# Substitutions in a minibinder against a Campylobacter ABM domain

The target was an ABM domain-containing protein from an unclassified Campylobacter. Its site was largely helical, with hydrophobic side chains lying among charged ones.

Target sequence: MNEQISIVVITKPVNSDIKVVKEVIEKAVNSAFNEAGTLMYEWSINGDELHVIERYKDKEAVLAHIKNLASLVEELPKLGVTSKFYIYGEVGDEVKKLLEPRGAVFMSKIGGFIK

Starting minibinder, 73 residues: SKSSLTPEQAAELMEKLREKFLSKGGVNLQELLEIVRKFAKSKADVRAVAAADDLLPDEFYEKLADRVFPNQS

In silico complex, binder last:
């Protein structure tokens, strides 16, 4: 059974200056790179639609990422307003309780693989 | 210096900060600062909450405390 968790967050940027957005993203990427259980953390943009696509070793790695990300409390508001938030895989009750108020949609895996 | 918060007050401040940090729509720094201003009287109060919180790290709390109480050490 695959214990890995995927997350997709779609954000509308509040800052028209792309340099500011890219600086915050660089800090977030550098922080996530040092997280042992964070396997993928990629940001992409098309117009005013900003995506981050994330992959975690397991539900414990998701929690560790939340803890680590909280250190960027001053920077994160500069990115924008989250419009969509999708979670793929079994995150367990602890993570679900933390993210459900944030509007996370929990998707049940019904097939597929990662090589 | 010693915190003036009871354990119940520290737990309430911790839960409100967690809820707001994780709230729908993303992180709102000003709302977090307002919560700290309502419940804490000093950096010592904020640090007492930080010591009890196993989710939000010390750096999160220190950044909020520095902004609310900029003239305290």
């Amino acid at each position: 059974m695959n214990e890995q968790i995927s997350i997709v967050v779609i954000t509308k940027p509040v800052n028209s200056d792309i340099k500011v957005v890219k600086e915050v993203i660089e800090k977030a990427v550098n922080s996530a790179f040092n997280e042992a259980g964070t396997l993928m953390y990629e940001w992409s943009i098309n117009g005013d639609e900003l995506h981050v696509i994330e992959r975690y070793k397991d539900k414990e790695a998701v929690l560790a990422h939340i803890k680590n990300l909280a250190s960027l409390v001053e920077e994160l508001p500069k990115l924008g307003v989250t419009s969509k938030f999708y979670i793929y895989g079994e995150v367990g009750d602890e993570v679900k309780k933390l993210l459900e108020p944030r509007g996370a949609v929990f998707m049940s895996k019904i097939g597929g693989f990662i090589k | 210096s010693k915190s003036s918060l009871t354990p119940e007050q520290a737990a309430e401040l911790m839960e409100k900060l967690r809820e707001k940090f994780l709230s729908k729509g993303g992180v709102n720094l000003q709302e977090l600062l307002e919560i700290v201003r309502k419940f804490a009287k000093s950096k010592a109060d904020v640090r007492a909450v930080a010591a009890a919180d196993d989710l939000l790290p010390d750096e999160f709390y220190e950044k909020l405390a520095d902004r609310v109480f900029p003239n305290q050490s």

All structures and outcomes here came from computation, not from measurements of affinity. Each mutant was made from and compared with the working design, the best one up to that point. Target residues are identified as such; all others belong to the binder.

## Leu22 to Phe, Lys24 to Glu

Leu22, in the first helix, rested on target Leu98, and Lys24, in the following loop, on target Arg102. Together, the substitutions were predicted to favor binding and were carried forward. Phe22 also reached target Ile66, while Glu24 formed a backbone hydrogen bond with target Pro101. The ring may have covered the hydrophobic patch better, although neither substitution was tested alone.

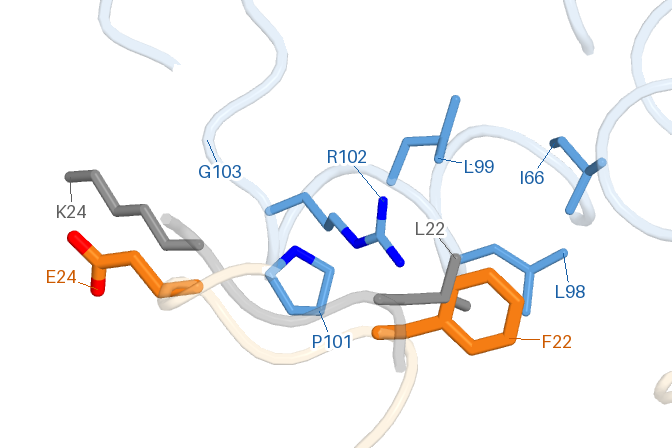
Leu22 to Phe and Lys24 to Glu (old side chains gray, new orange) beside target Ile66, Leu98 and Pro101 (blue). Throughout, dashed lines are the polar contacts of just the one model drawn; the text counts only contacts that most of the models share.

## Phe22 to Ser, Leu56 to Ile

Phe22 spanned target Ile66 and Leu98, whereas loop residue Leu56 only grazed target Ala70. The pair appeared to impair predicted binding severely. No reliable complex emerged, possibly because small, polar serine could not replace the ring.

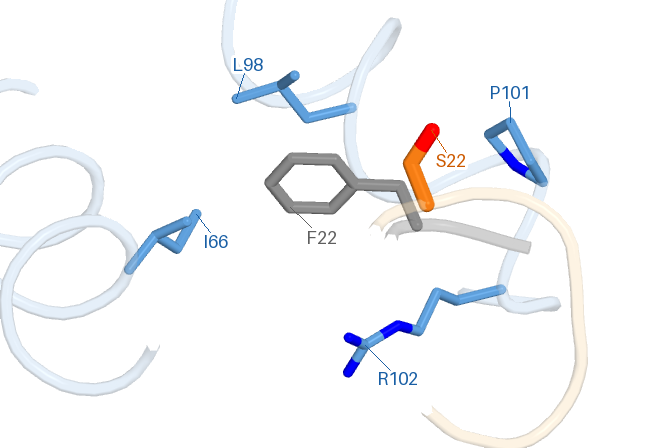
Phe22 to Ser, overlaid on the earlier pose, near target Ile66 and Leu98.

## Ala10 to Val, Val27 to Tyr, Val49 to Ala

Loop residue Val27 lay against target Leu76 and Pro77; the helical Ala10 and Val49 made no lasting contact. The substitutions improved predicted binding, and all three entered the working design. Tyr27 packed against target Val73 and Pro77 and hydrogen-bonded to the former's backbone, making it the likeliest, though unproven, contributor.

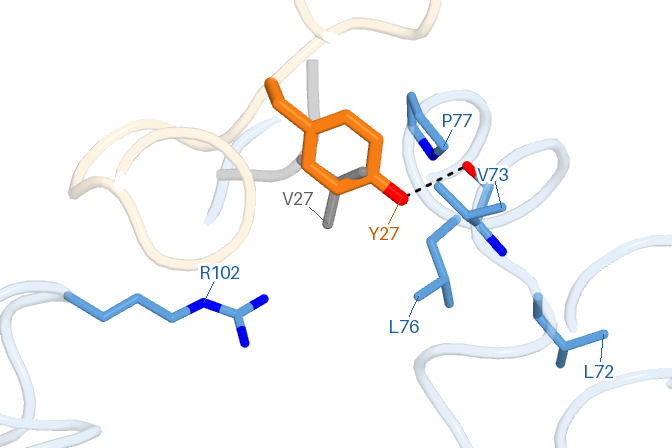
Val27 to Tyr beside target Val73, Leu76 and Pro77.

## Leu32 to Tyr, Lys63 to Arg

Leu32, in the second helix, brushed target Val73. Lys63, in the fourth, touched target Val73 and Glu74 and hydrogen-bonded to the backbone of target Ser71. When both were replaced, the modelled complex was much weaker. Arg63 gained salt bridges to target Glu74 and Glu75, but Tyr32 settled on target Val73 while Tyr27 lost its contacts there, suggesting competition between the rings.

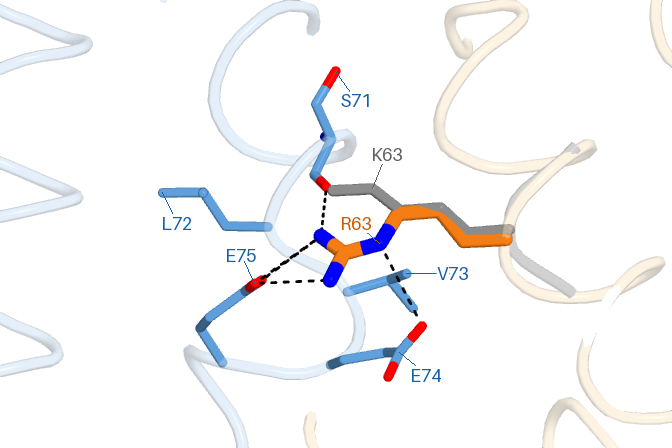
Lys63 to Arg beside target Ser71, Glu74 and Glu75.

## Phe22 to Tyr, Tyr27 to Leu

Phe22 covered target Ile66 and Leu98, and Tyr27 target Val73 and Pro77. With these substitutions present, the binder's hold was expected to loosen greatly. Both new residues reached additional neighbors, yet Leu27 lacked the hydrogen bond to target Val73. That loss, or the hydroxyl of Tyr22 among hydrophobic side chains, may have been responsible.

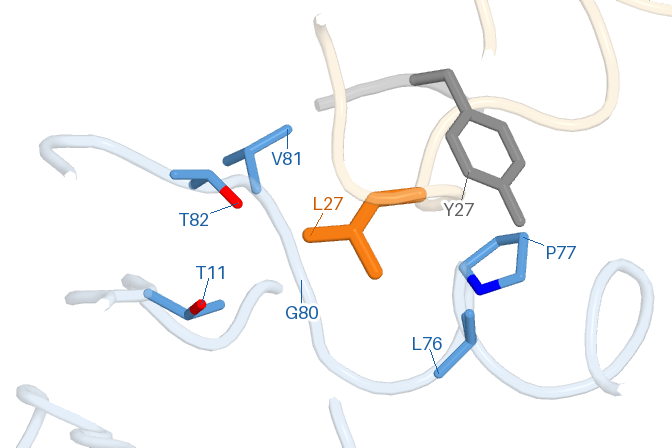
Tyr27 to Leu, with the old binder overlaid on the new pose, near target Leu76, Pro77 and Val81.

## Glu24 to Asp, Asn28 to Phe

Glu24 lay along target Arg102 and Gly103, while Asn28, in the same loop, skimmed target Pro77. Once both were substituted, the design became a much weaker binder in the prediction. Asp24 scarcely reached the target. Phe28 occupied target Val73 and Pro77, apparently displacing Tyr27, which lost its hydrogen bond.

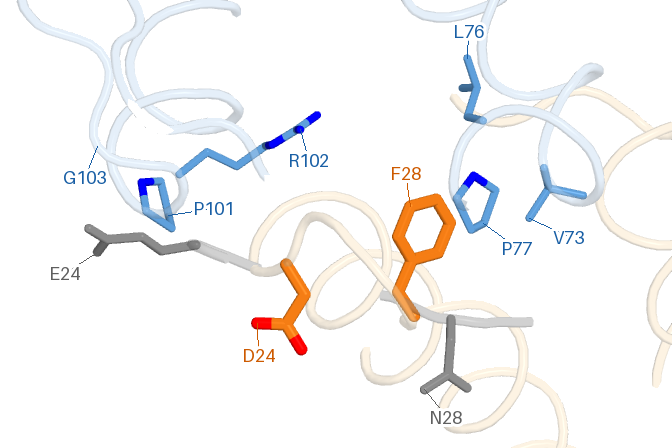
Asn28 to Phe and Glu24 to Asp beside target Val73, Pro77 and Arg102.

## Glu24 to Asp, Tyr27 to Ile, Gln72 to Glu

Glu24 touched target Arg102 and Gly103, Tyr27 bonded to target Val73, and Gln72 had no stable partner. The combination strongly disfavored computed binding. Asp24 made a backbone hydrogen bond with target Pro101, and Ile27 met target Leu76 and Pro77. Isoleucine thus behaved like the original valine, again suggesting that aliphatic packing could not replace tyrosine.

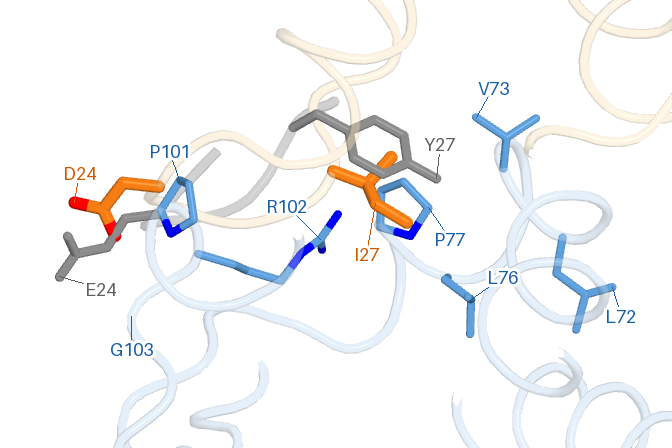
Tyr27 to Ile and Glu24 to Asp beside target Leu76, Pro77 and Pro101.

## Tyr27 to Glu, Leu55 to His, Glu59 to Lys

Tyr27 engaged target Val73 and Pro77, loop residue Leu55 target Lys67 and Leu98, and fourth-helix Glu59 target Ser71. Replacing them appeared to impair modelled binding greatly. Lys59 kept its contact, but Glu27 retained only target Pro77 and His55 made glancing contacts. Lost hydrophobic packing was a plausible cause.

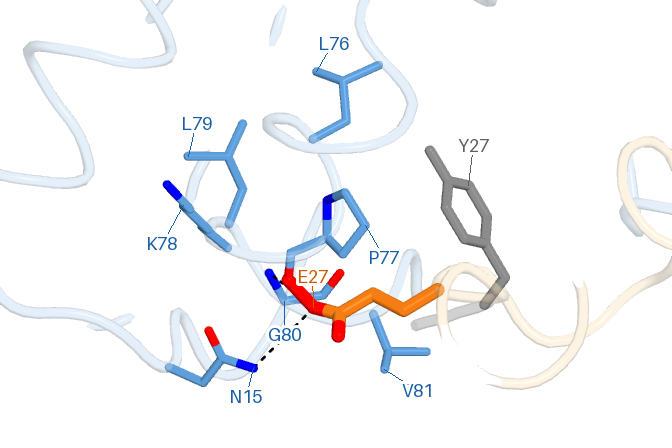
Tyr27 to Glu beside target Leu76 and Pro77.

## Leu55 to Arg, Glu59 to Gly

Leu55 sat against target Lys67 and Leu98, and Glu59 against target Ser71. The substitutions sharply weakened predicted binding. The binder could not be placed reliably; arginine may have been repelled by target Lys67, or glycine may have destabilized the fourth helix.

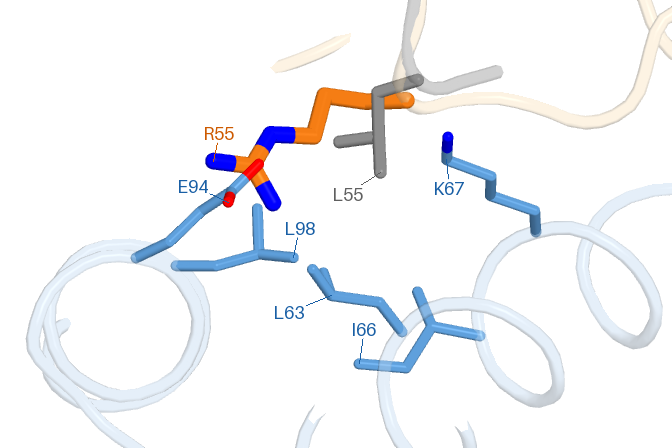
Leu55 to Arg, overlaid on the earlier pose, near target Lys67 and Leu98.

## Phe22 to Tyr, Glu24 to Trp

Phe22 contacted target Ile66 and Leu98, and Glu24 target Arg102 and Gly103. When this pair was introduced, the predicted complex was far weaker. Those contacts all persisted and offered no explanation, although both Tyr22 mutants had now fared badly, casting suspicion on the hydroxyl.

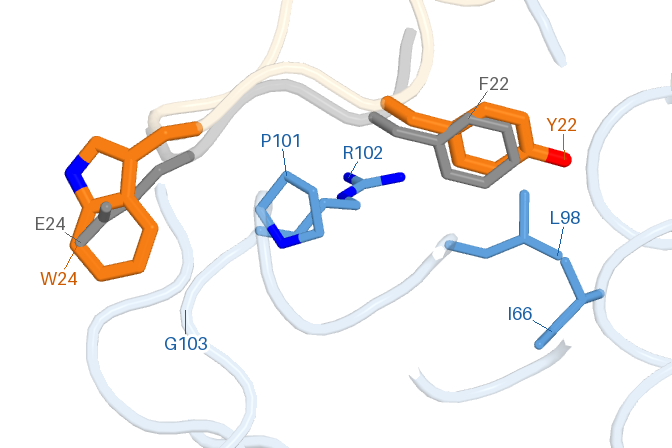
Phe22 to Tyr and Glu24 to Trp beside target Ile66, Leu98 and Arg102.

## Leu29 to Met, Arg67 to Glu

Leu29, in the second helix, leaned on target Glu74, with which fourth-helix Arg67 formed a salt bridge. With both replaced, the hold was expected to loosen markedly. Met29 added contact with target Val73, while Glu67 disengaged. Repulsion between the glutamates was plausible, but methionine could also have contributed.

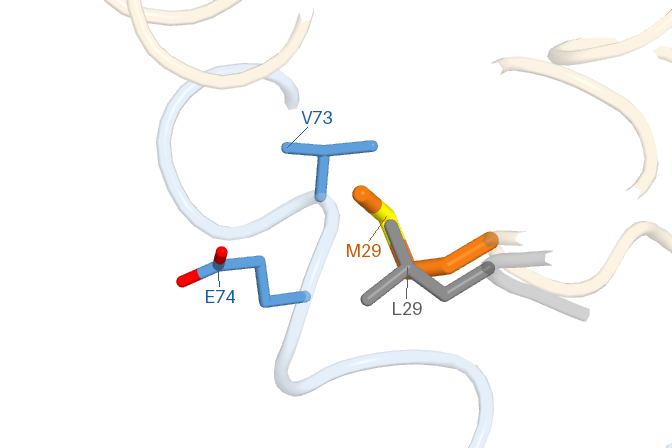
Leu29 to Met beside target Val73 and Glu74.

## Phe22 to His, Asp54 to Ser

Phe22 rested on target Ile66 and Leu98; loop residue Asp54 made a backbone hydrogen bond to target Lys67. Once these were exchanged, the design became a far weaker predicted binder. No dependable pose was found, perhaps because histidine was too polar for the hydrophobic patch.

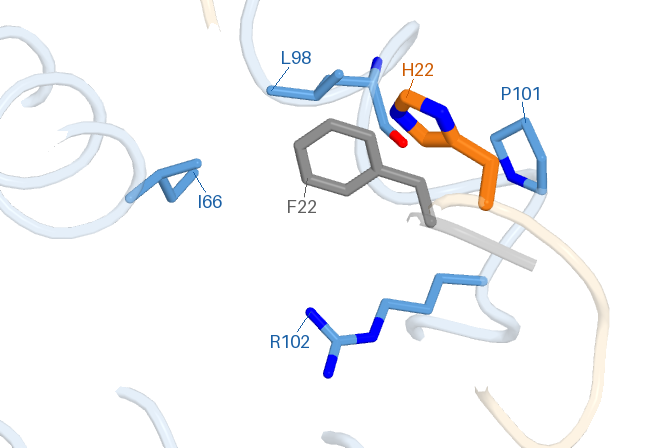
Phe22 to His, overlaid on the earlier pose, near target Ile66 and Leu98.

## Ser23 to Gly, Glu24 to Asp

Loop residue Ser23 grazed target Pro101 and Arg102, and Glu24 lay on target Arg102 and Gly103. The substitutions had an essentially neutral influence on predicted binding and were not retained. Gly23 stayed peripheral, and Asp24 bonded to target Pro101 through its backbone. This tolerance suggested that the earlier Asp24 mutants had suffered mainly from their other substitutions.

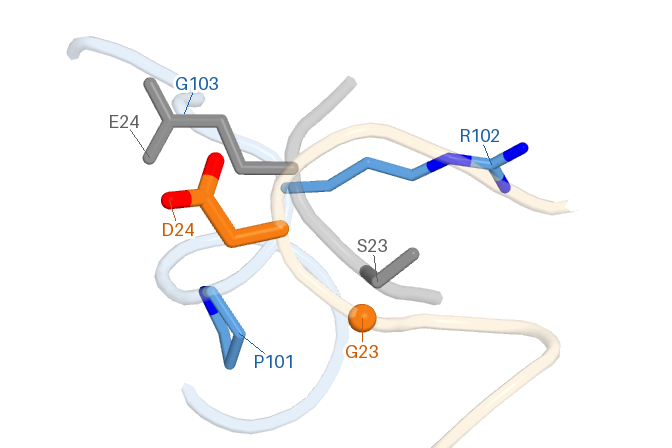
Glu24 to Asp and Ser23 to Gly beside target Pro101, Arg102 and Gly103.

## Asn28 to Asp, Glu31 to Asp

Asn28 only brushed target Pro77, and second-helix Glu31 had no consistent contact. The pair appeared to improve computed binding and joined the working design. Neither aspartate engaged the target steadily. Instead, Phe22 reached target Leu99, and backbone hydrogen bonds linked Phe22 to target Arg102 and Gly25 to target Thr82, suggesting an indirect effect on loop shape.

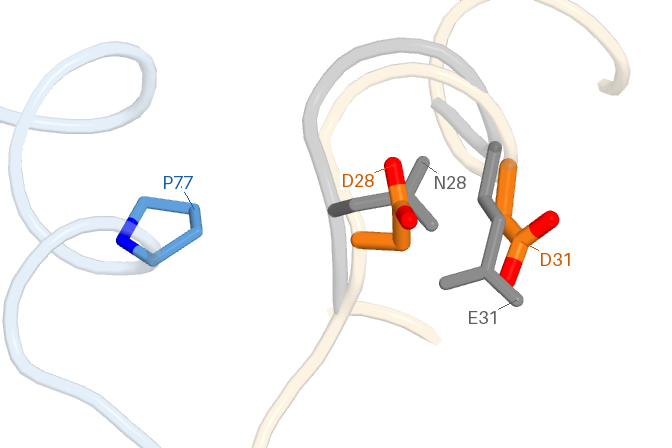
Asn28 to Asp and Glu31 to Asp, with target Pro77.

## Glu24 to Lys, Leu55 to Phe

Glu24 now bonded to the backbone of target Pro101 and touched target Arg102, while Leu55 met target Leu98. The substitutions had no appreciable effect on predicted binding and were set aside. Lys24 preserved both contacts, suggesting that charge mattered little there. Phe55 added target Leu63, Ile66 and Lys67 without evident benefit.

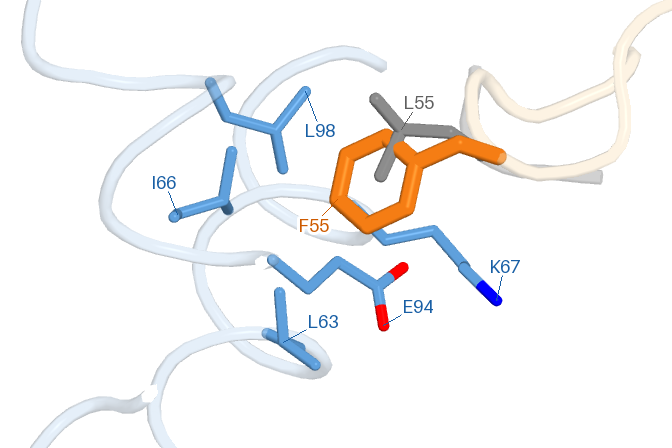
Leu55 to Phe beside target Leu63, Ile66, Lys67 and Leu98.

## Glu59 to Thr, Lys63 to Thr

Both original residues contacted target Ser71, Lys63 through a hydrogen bond. When the threonines were introduced, the modelled complex was about as tight, and the working design stood. Thr63 still touched target Val73 and Glu74 but lost the bond; a new one from Thr59 to target Ser71 perhaps compensated.

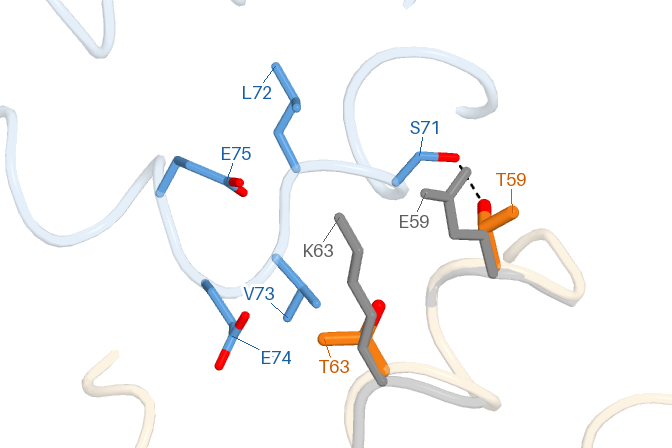
Lys63 to Thr and Glu59 to Thr beside target Ser71, Val73 and Glu74.

## Glu24 to Arg, Pro57 to Gly

Glu24 engaged target Pro101 and Arg102, and loop residue Pro57 target Ala70 and Ser71. With both substituted, the predicted hold stayed much the same, and the mutant was not adopted. Gly57 gave up the proline's packing, and several backbone hydrogen bonds around Arg24 disappeared. New contacts of Leu55 with target Ile66 and Leu56 with target Ala70 may have offset this.

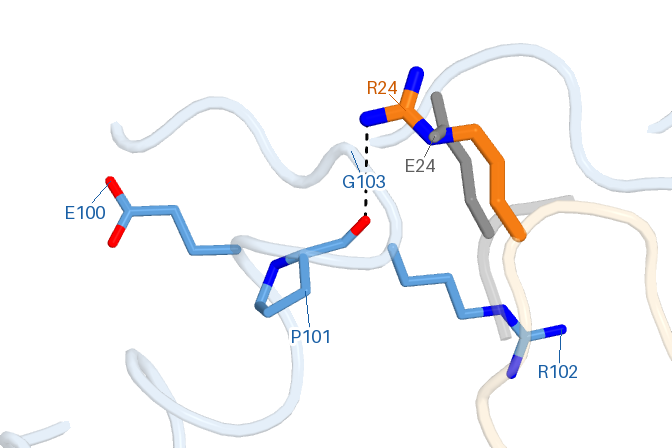
Glu24 to Arg beside target Pro101 and Arg102.

## Leu55 to Val, Glu59 to Met, Arg67 to Ala

The original residues contacted target Leu98, Ser71 and Glu74, respectively. Once they were replaced, the binder was predicted to be neither clearly tighter nor weaker, so the working design remained. Val55 and Met59 preserved the packing, while Ala67 lost the salt bridge, which therefore seemed dispensable.

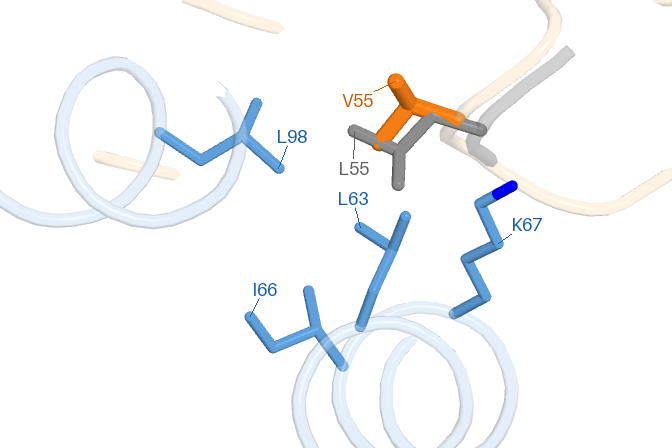
Leu55 to Val beside target Lys67 and Leu98.

## What the target wants from a binder

The best design combined Leu22 to Phe, Lys24 to Glu, Ala10 to Val, Val27 to Tyr, Val49 to Ala, Asn28 to Asp and Glu31 to Asp. Its interface was modelled confidently, and its predicted binding far surpassed that of the start.

Final sequence: SKSSLTPEQVAELMEKLREKFFSEGGYDLQDLLEIVRKFAKSKADVRAAAAADDLLPDEFYEKLADRVFPNQS

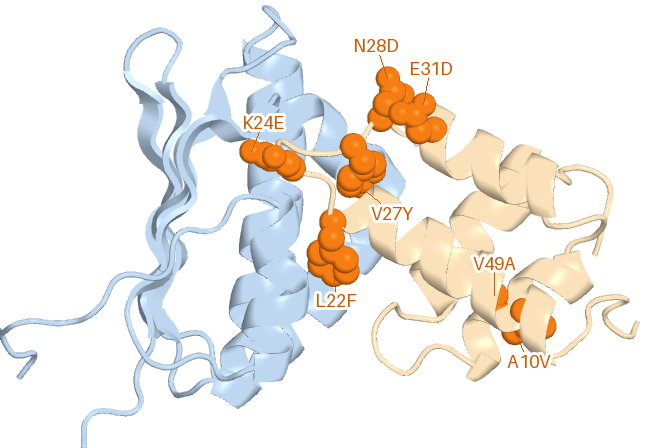
The final complex, with the target pale blue, the binder pale orange and substituted side chains as orange spheres.

The predictions favored two aromatic anchors: Phe22 on target Ile66, Leu98 and Leu99, and Tyr27 on target Val73 and Pro77, with a hydrogen bond to the target's backbone. Between them, Glu24 and Gly25 supplied backbone hydrogen bonds, perhaps helped indirectly by Asp28 and Asp31. Phe21 and Phe60, never varied, packed around target Ala70.

Position 55 tolerated hydrophobic residues of different sizes, and positions 24, 59, 63 and 67 accepted some quite different side chains. Although substitutions always came in combination, the predictions argued against polar groups at 22 or 55, replacing Tyr27, competing rings at 28 or 32, and an acidic residue at 67 facing target Glu74.